Nanobody design against a Chromobacterium DUF3885 domain-containing protein

Target sequence: MKIQKIKDVFGDDCFSSAVFYKYKDSLRFEISESDSRLRQFIVAYGNLKSILDAVFSNDIEVYCCLSLCGANLLSALSQFRELDRGGFSFPAERFVESEINDDEKIVRLMFKIERGECDKLIWMKIAHELGISPSVWLDLHIFSLESEVFAHPYDERGIDIIGKKSKLKSIFDKMHHLLIDYDMDKMEKSFRSGV

Starting nanobody, numbered sequentially rather than by an antibody scheme: QVQLVESGGGLVQAGGSLRLSCAASESISRFLAMGWFRQAPGPEREFVATIDIDDGYTYYRNSVKGRFTISRDNAKNTVYLQMNNMKPEDTAVYYCAAYGFDSDDPGRIAAYWGQGTQVTVSS

Here is the predicted structure of the unmutated complex.
């Protein structure tokens, strides 16, 4: 697996922040609102798991990409220790690649795992901003080359999804109740029936 | 098991130079990064310099930038720390570190440490 292969399928901007706004056809979900930290975590985790189950409904395994941006090696050690504390184990087949983006080095750890193993990663990812342990600040992308769908659960409040329009349409219809209201007009322009 | 062996430590006058070496018992290409940490009397090891193995990208602690240079020789499985214009505050035990997927538990990323080498800068 190479970064360029992923970009060939999903576009050069697939790893960008706020990827929803970089693509004409994209989805954004709101998975929680501000609340007490434990209540927000429970709601966010439940909604995120439900969204990912719909997104990867035909995928037994998915690709994951964990990214380190601008961190020195000492900061990276804390993240690897948190993953270990969370019971996450890297698969034997994995790929490491780096890129330079505007004077910032980004290291990407890429691997393929069973869909259910992603639950540990999304747990630790949304736990970070809520001060729950174990937690990681690593950036996380989840994708399937077969289904042509690419997901960015960016924090405890939301997830962006890009990919094949027919797949996004199906997710739009199935998970409509979790789509972010603020951006609904953009998504309806892409996915409303007959358009 | 990965072994890291430091050499090149010793006593140097302020303003002088030393070169540390760290030889790995395995190919360094298996690691994500290697580097140098140091510990003076105090609670924790201090980051000095690291080099990413895939592309040679380097990071330095601000207090050593411009004075210290990290480099590698993949053929010798060795990482070097060239320390120039040394100051008394550089006095510490210097540790080589390597970070990568563990050979005994390959699902885990682990750190490996050398035994340390004493560096003393006299005024």
């Amino acid at each position: 697996m190479k970064i360029q292969k992923i970009k060939d399928v999903f576009g050069d901007d697939c790893f960008s922040s706020a990827v929803f706004y970089k693509y004409k056809d994209s989805l954004r979900f709101e998975i929680s609102e501000s609340d007490s930290r434990l209540r927000q975590f429970i709601v966010a985790y439940g909604n995120l798991k439900s969204i990912l189950d719909a997104v990867f409904s035909n995928d037994i395994e998915v690709y994951c990409c964990l990214s380190l941006c601008g961190a020195n090696l000492l900061s990276a050690l804390s993240q690897f220790r948190e993953l270990d504390r969370g019971g996450f184990s890297f698969p034997a087949e994995r790929f490491v690649e780096s890129e330079i983006n505007d004077d910032e080095k980004i290291v990407r750890l890429m691997f393929k795992i069973e869909r259910g193993e992603c639950d540990k990663l999304i747990w630790m990812k949304i736990a970070h901003e809520l001060g729950i342990s174990p937690s990681v600040w690593l950036d996380l992308h989840i994708f399937s080359l077969e289904s042509e769908v690419f997901a960015h659960p960016y924090d405890e409040r939301g997830i962006d999804i890009i990919g094949k329009k027919s797949k996004l349409k199906s997710i739009f219809d199935k998970m409509h109740h979790l789509l972010i209201d603020y951006d609904m007009d953009k998504m309806e322009k892409s996915f409303r029936s007959g358009v | 098991q990965v072994q890291l062996v430091e050499s090149g430590g010793g006593l140097v006058q302020a303003g002088g130079s030393l070169r540390l070496s760290c030889a790995a018992s395995e190919s360094i290409s298996r690691f994500l990064a290697m580097g140098w940490f140091r510990q003076a009397p105090g609670p924790e090891r201090e980051f000095v310099a690291t080099i990413d193995i895939d592309d040679g990208y380097t990071y330095y602690r601000n207090s050593v930038k411009g004075r210290f240079t990290i480099s590698r020789d993949n053929a010798k499985n060795t990482v070097y720390l060239q320390m120039n214009n040394m100051k008394p505050e550089d006095t510490a035990v210097y540790y080589c570190a390597a970070y990568g997927f563990d050979s005994d538990d390959p699902g885990r990323i682990a750190a490996y440490w050398g035994q340390g080498t004493q560096v003393t800068v006299s005024s």

All structures and effects described here come from computer predictions, not from measurements.

Q: The binder's D54, in CDR2, forms a salt bridge with target K105, and its A111, in CDR3, rests on target L77. What do the swaps D54S and A111G do?

A: Together they are predicted to be beneficial, and this candidate becomes the reference for what follows. S54 has no lasting contact and G111 only grazes L77, but binder D52 now meets target L73, while binder Y99 gains a hydrogen bond to the L73 backbone and a contact with target L74. Trimming may let the binder settle closer, though neither swap can be credited alone.

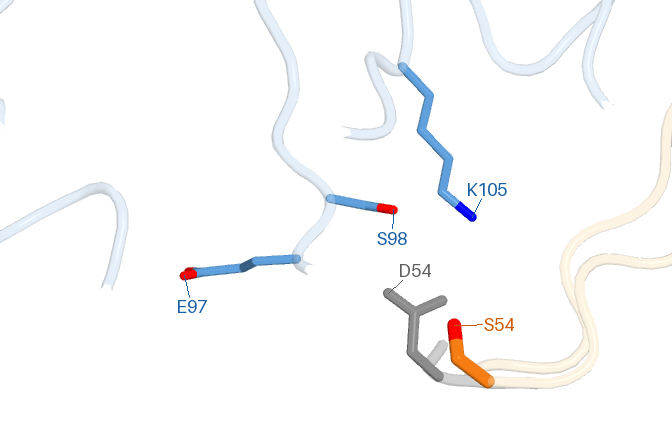
D54S near target E97, S98 and K105, with the old side chain gray, the new one orange and target residues blue. Dashes in these pictures mark polar contacts in a single prediction; only those that persist from model to model count as bonds in the text.

Q: In CDR3, binder G107 makes a backbone-to-backbone hydrogen bond with target loop residue F90. How does G107W fare?

A: It is predicted to be strongly deleterious. No reliable binding pose emerges. Tryptophan may be hard to accommodate where two backbones meet, or the loop may need glycine's flexibility.

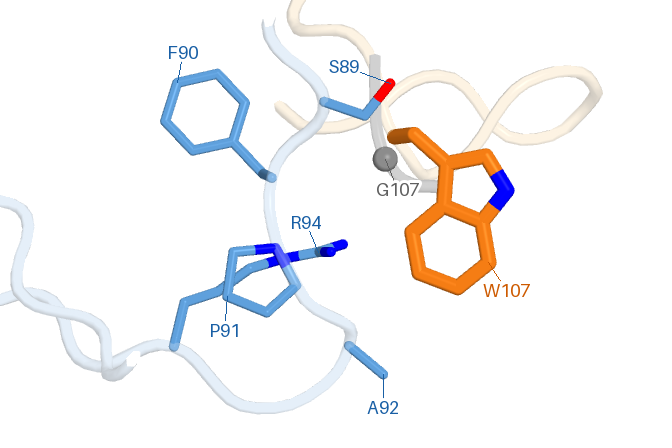
G107W beside target S89, F90 and R94.

Q: Binder G111 only brushes the target's helical L77. What about G111I?

A: The result is a large predicted loss. I111 does pack against L77, but binder D52 and Y99 lose their contact and hydrogen bond with target L73, and binder W113 leaves L77. The branched side chain probably props the surfaces apart.

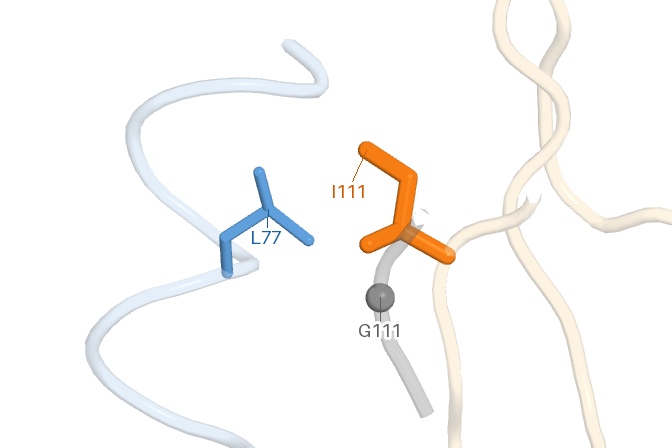
G111I beside target L77.

Q: Binder F101, in CDR3, lies against target F90, R94 and L109, and G107 bonds to the F90 backbone. What follows from F101E with G107N?

A: The candidate is far less likely to bind, by the model, and cannot be placed with confidence. Burying a charge in a largely nonpolar patch could be costly, but so could losing the glycine.

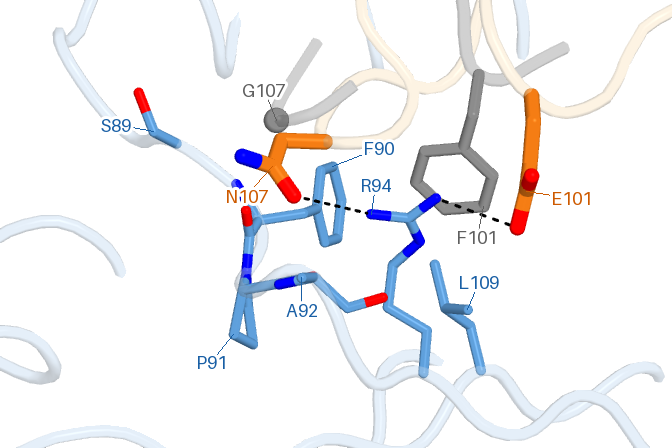
G107N and F101E near target F90, R94 and L109.

Q: In CDR2, binder Y59 touches target G70, A71 and K105. What if Y59R is paired with F101L, at the F90 patch?

A: This pair badly underperforms in silico, leaving no trustworthy pose. Arginine might be repelled by K105, and leucine lacks phenylalanine's broad face; either could be responsible.

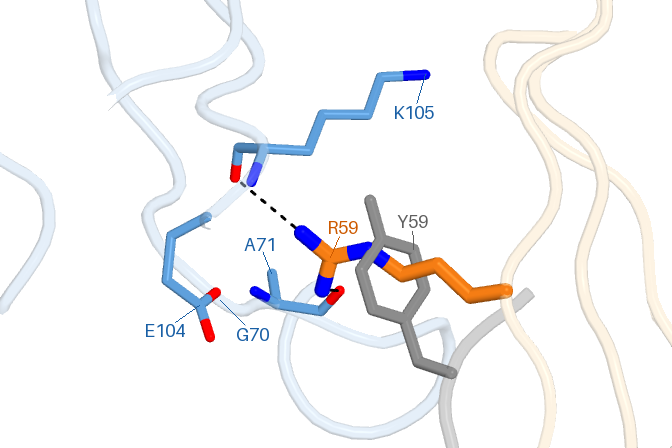
Y59R near target G70, A71 and K105.

Q: Binder T50, in CDR2, touches target L74. Y99, in CDR3, lies on target L73, L74, L77 and F80 and bonds to the L73 backbone. What do T50W and Y99F bring?

A: They bring a predicted loss. W50 reaches target G70, L73 and L74, and F99 keeps the packing, but the hydrogen bond goes, as do binder D52's contact with L73 and W113's with L77. The added bulk apparently does not make up for these.

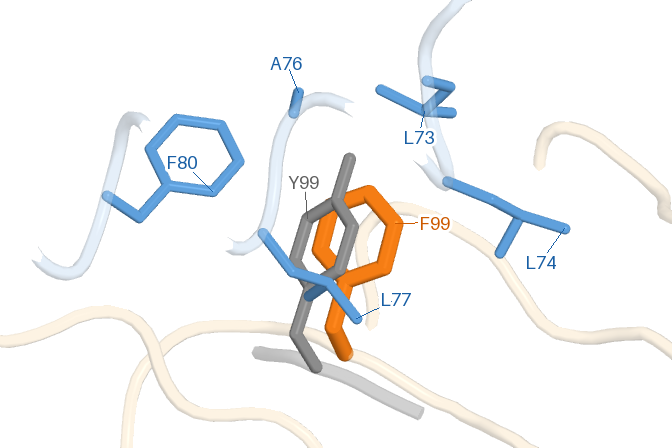
Y99F among target L73, L74, L77 and F80.

Q: Y59F and Y99F remove the hydroxyls from two binder tyrosines, one by target G70, A71 and K105, the other bonded to target L73. What happens?

A: The swaps are predicted to impair binding. F59 makes no consistent contact, F99 packs without the hydrogen bond, and binder D52 leaves L73. The hydroxyls may help position these rings.

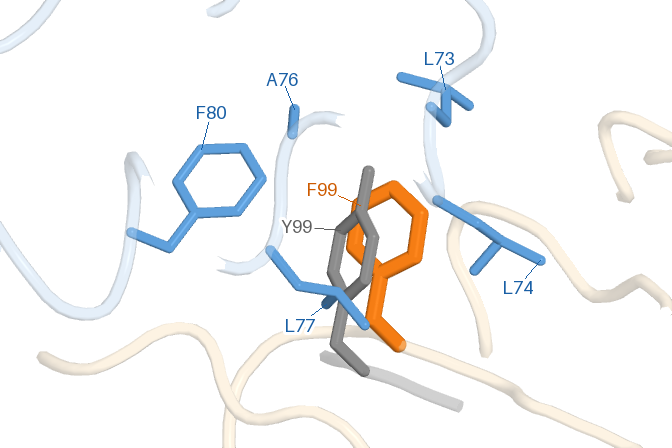
Y99F beside target L73, L77 and F80.

Q: Binder F101 and G107 both meet target F90, by side chain and backbone respectively. How do F101L and G107I compare with the reference?

A: They are predicted to be severely deleterious, and no dependable pose is found. Hydrophobicity alone seems insufficient here; shape probably matters too.

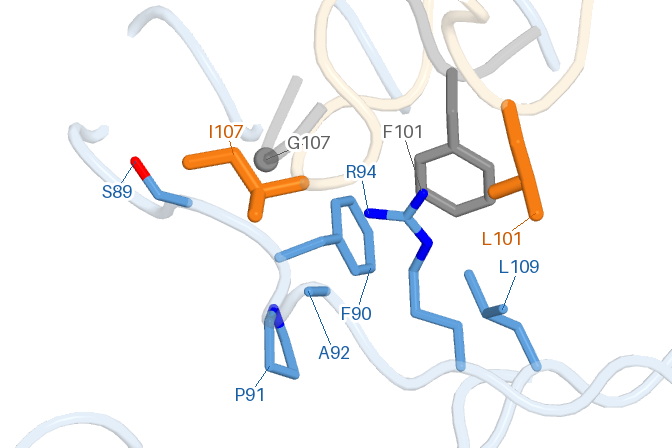
F101L and G107I near target F90, R94 and L109.

Q: Next to G107 and its bond to target F90, binder R108 leans on target D84. What is the effect of G107T with R108I?

A: The candidate underperforms in silico. T107 keeps the backbone bond and adds target S89, while I108 still touches D84. However, binder F47 leaves target L74 and D52 leaves target L73. Isoleucine also offers the acidic D84 no complementary charge, which may contribute.

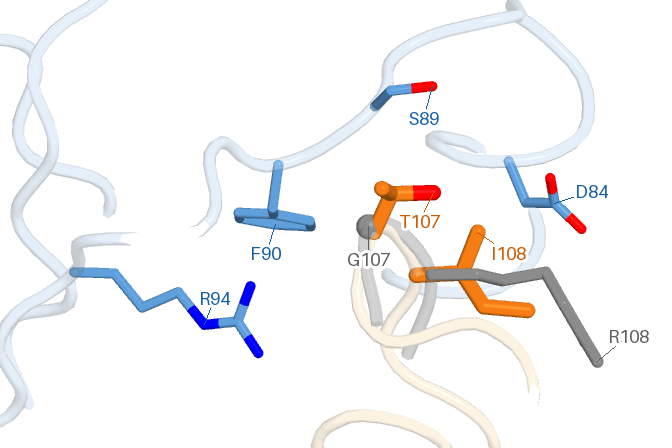
G107T and R108I near target D84, S89 and F90.

Q: Binder L32, in CDR1, sits on target strand residue V96, and F101 on the patch around target F90. What about L32P plus F101L?

A: A large loss is predicted, with no credible pose. Proline may distort CDR1, but all three candidates carrying F101L have lost their pose, which casts suspicion on that swap without isolating it.

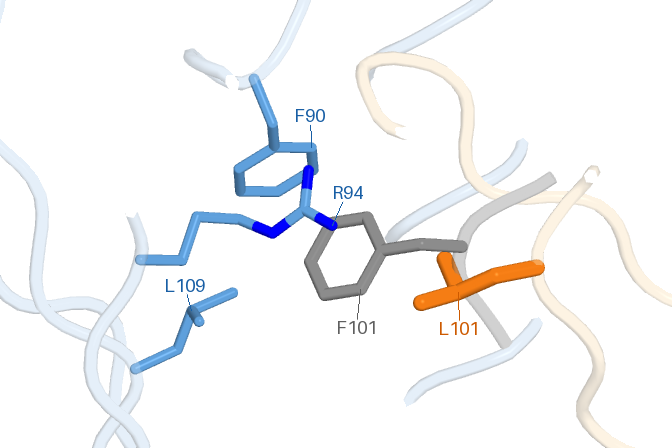
F101L near target F90, R94 and L109.

Q: Binder D52, in CDR2, touches target L73 and pairs with target K105, while Y99 bonds to the L73 backbone. What do D52K and Y99F do?

A: They make the design less likely to bind, by the model. K52 hydrogen-bonds to target S98, and binder Y57 and A97 gain contacts. Yet the salt bridges from both D52 and binder D55 to K105 vanish, along with Y99's hydrogen bond. A positive charge plausibly suits this lysine's neighborhood poorly.

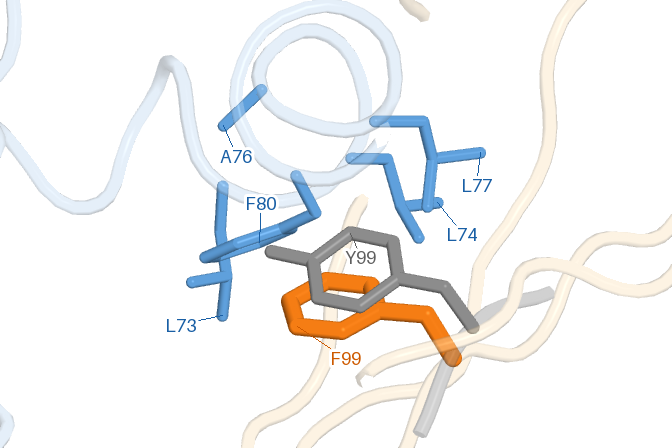
Y99F near target L73, L74 and L77.

Q: Binder Y99 covers the target's helical leucines and F80, and G107 bonds to target F90. How do Y99W and G107R fare?

A: They are predicted to be deleterious. W99 retains the packing and the hydrogen bond to target L73, while R107 keeps its backbone bond and adds target S89. The contacts do not explain the loss.

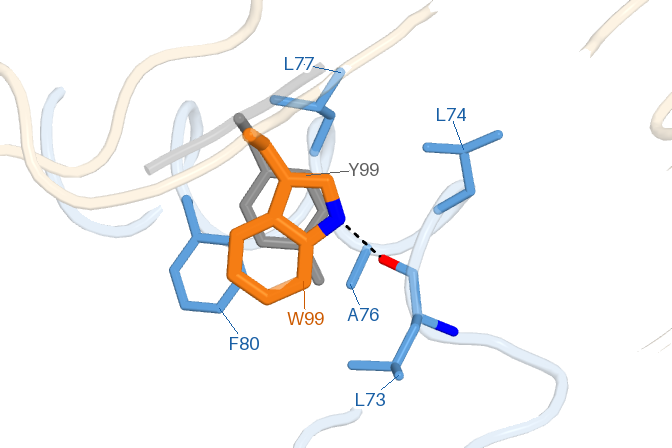
Y99W among target L73, L74, L77 and F80.

Q: What does Y99F do alone, given that the binder's tyrosine packs against target L73, L74, L77 and F80 and bonds to the L73 backbone?

A: It gives a predicted loss. The hydrogen bond disappears, and both F99 and binder F47 lose touch with L74. A ring at this position seems to sit better with a polar anchor, so this swap may explain part of the earlier losses that included it.

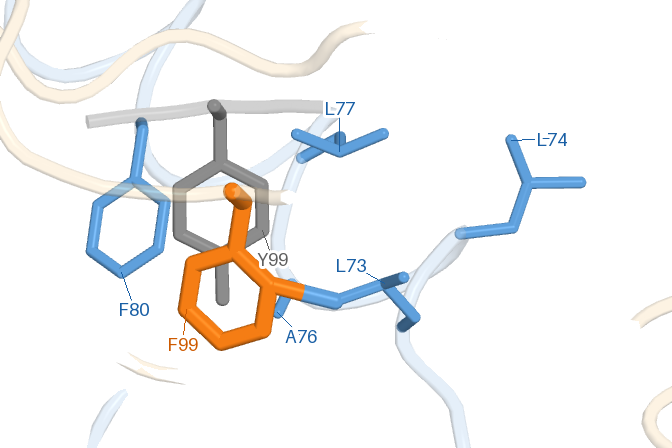
Y99F beside target L73, L74 and F80.

Q: In CDR2, binder D55 forms a salt bridge with target K105, and Y57 lies along that lysine. What comes of D55S and Y57A?

A: Binding is predicted to suffer. A57 still touches K105, but S55 merely skims target S98, and binder F47, T50 and D52 lose their contacts with target L74 or L73. The charge pair and ring may together steady this side of the interface.

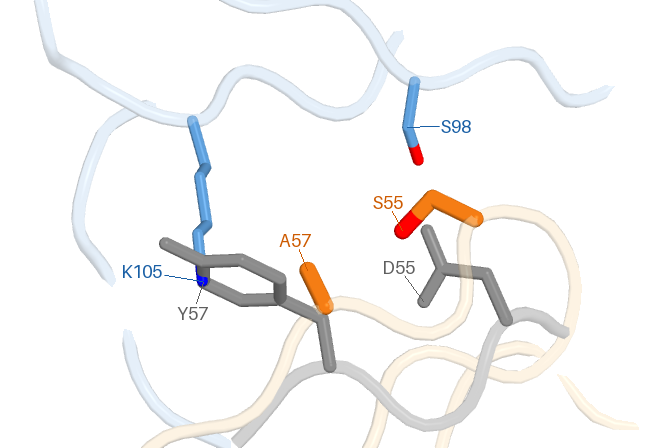
Y57A and D55S near target S98 and K105.

Q: In CDR3, binder P106 makes a backbone hydrogen bond to target R94, and G107 one to target F90. What about P106W with G107Y?

A: This candidate underperforms by a wide margin in silico. Both bonds survive, and the rings add contacts with target S89, P91 and A92. Elsewhere, binder F47, D52 and Y59 come away from target L74, L73 and G70, suggesting that bulk on this loop shifts the whole binder.

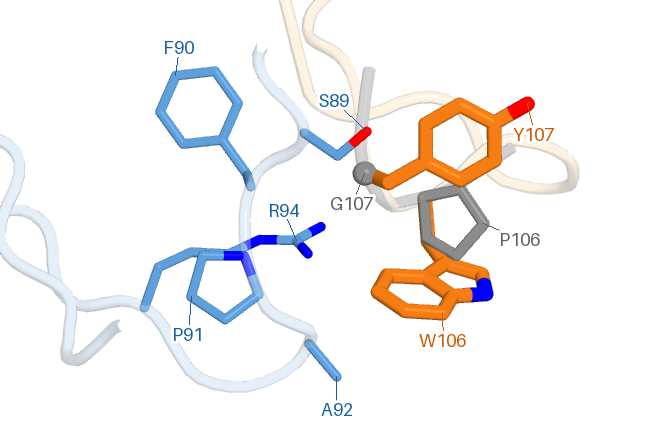
G107Y and P106W near target S89, F90, P91, A92 and R94.

Q: In CDR3, binder A97 scarcely reaches target L74, while Y99 covers target L73, L74, L77 and F80. What do A97Q and Y99G do?

A: The pair is predicted to improve binding and becomes the new reference. G99 makes only faint contact, but Q97 packs against L74 and L77, and binder A33 gains L74, although binder F47 and W113 lose contacts. Removing the ring may make room for glutamine to cover the leucines. The swaps cannot be separated, but Y99's hydrogen bond is evidently dispensable in this combination.

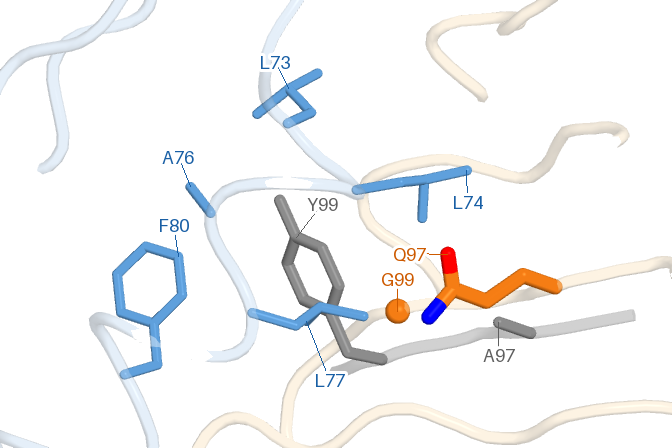
Y99G and A97Q near target L73, L74, L77 and F80.

Q: Binder A98, between those two positions, lies just within reach of target L74 and L77. What does A98N do?

A: It yields a predicted gain and is kept. N98 touches the leucines just as lightly, while binder Q97 loses L74 and F101 loses target L109. These contacts do not account for the gain; an effect on CDR3 shape is possible.

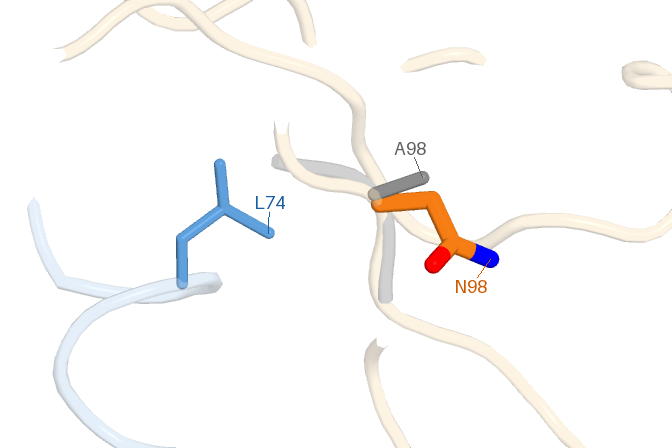
A98N near target L74.

That candidate is the best overall. It carries D54S, A97Q, A98N, Y99G and A111G, and far outperforms the starting design in silico, with a confidently predicted interface.

Final sequence: QVQLVESGGGLVQAGGSLRLSCAASESISRFLAMGWFRQAPGPEREFVATIDISDGYTYYRNSVKGRFTISRDNAKNTVYLQMNNMKPEDTAVYYCQNGGFDSDDPGRIAGYWGQGTQVTVSS

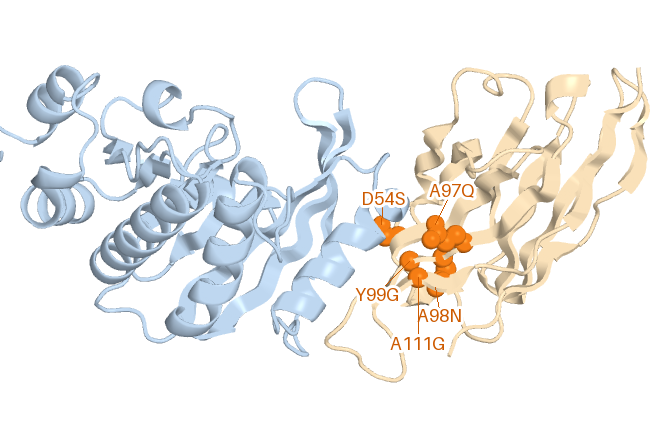
The final complex, with the target pale blue, the binder pale orange and side chains that differ from the start as orange spheres.

The predictions favor close, uncrowded coverage of the target's helical L73, L74 and L77, supplied by binder A33, F37, T50, D52 and Q97. Glycine suits position 111, and also 99 when paired with Q97, while asparagine is preferred to alanine at 98.

Around target F90, they favor keeping the aromatic F101, the nonpolar I109 and the backbone bonds from P106 and G107, with R108 beside target D84. Near target K105, they favor an acidic D55 and the tyrosines Y57 and Y59, whereas D54 can go. Much of this rests on paired swaps or unchanged contacts.

Avoid replacing G107 or F101, adding bulk at 111, or putting positive charge near target K105. Extra contacts on one loop bring no predicted benefit here when they come at the expense of the fit over the target's leucines.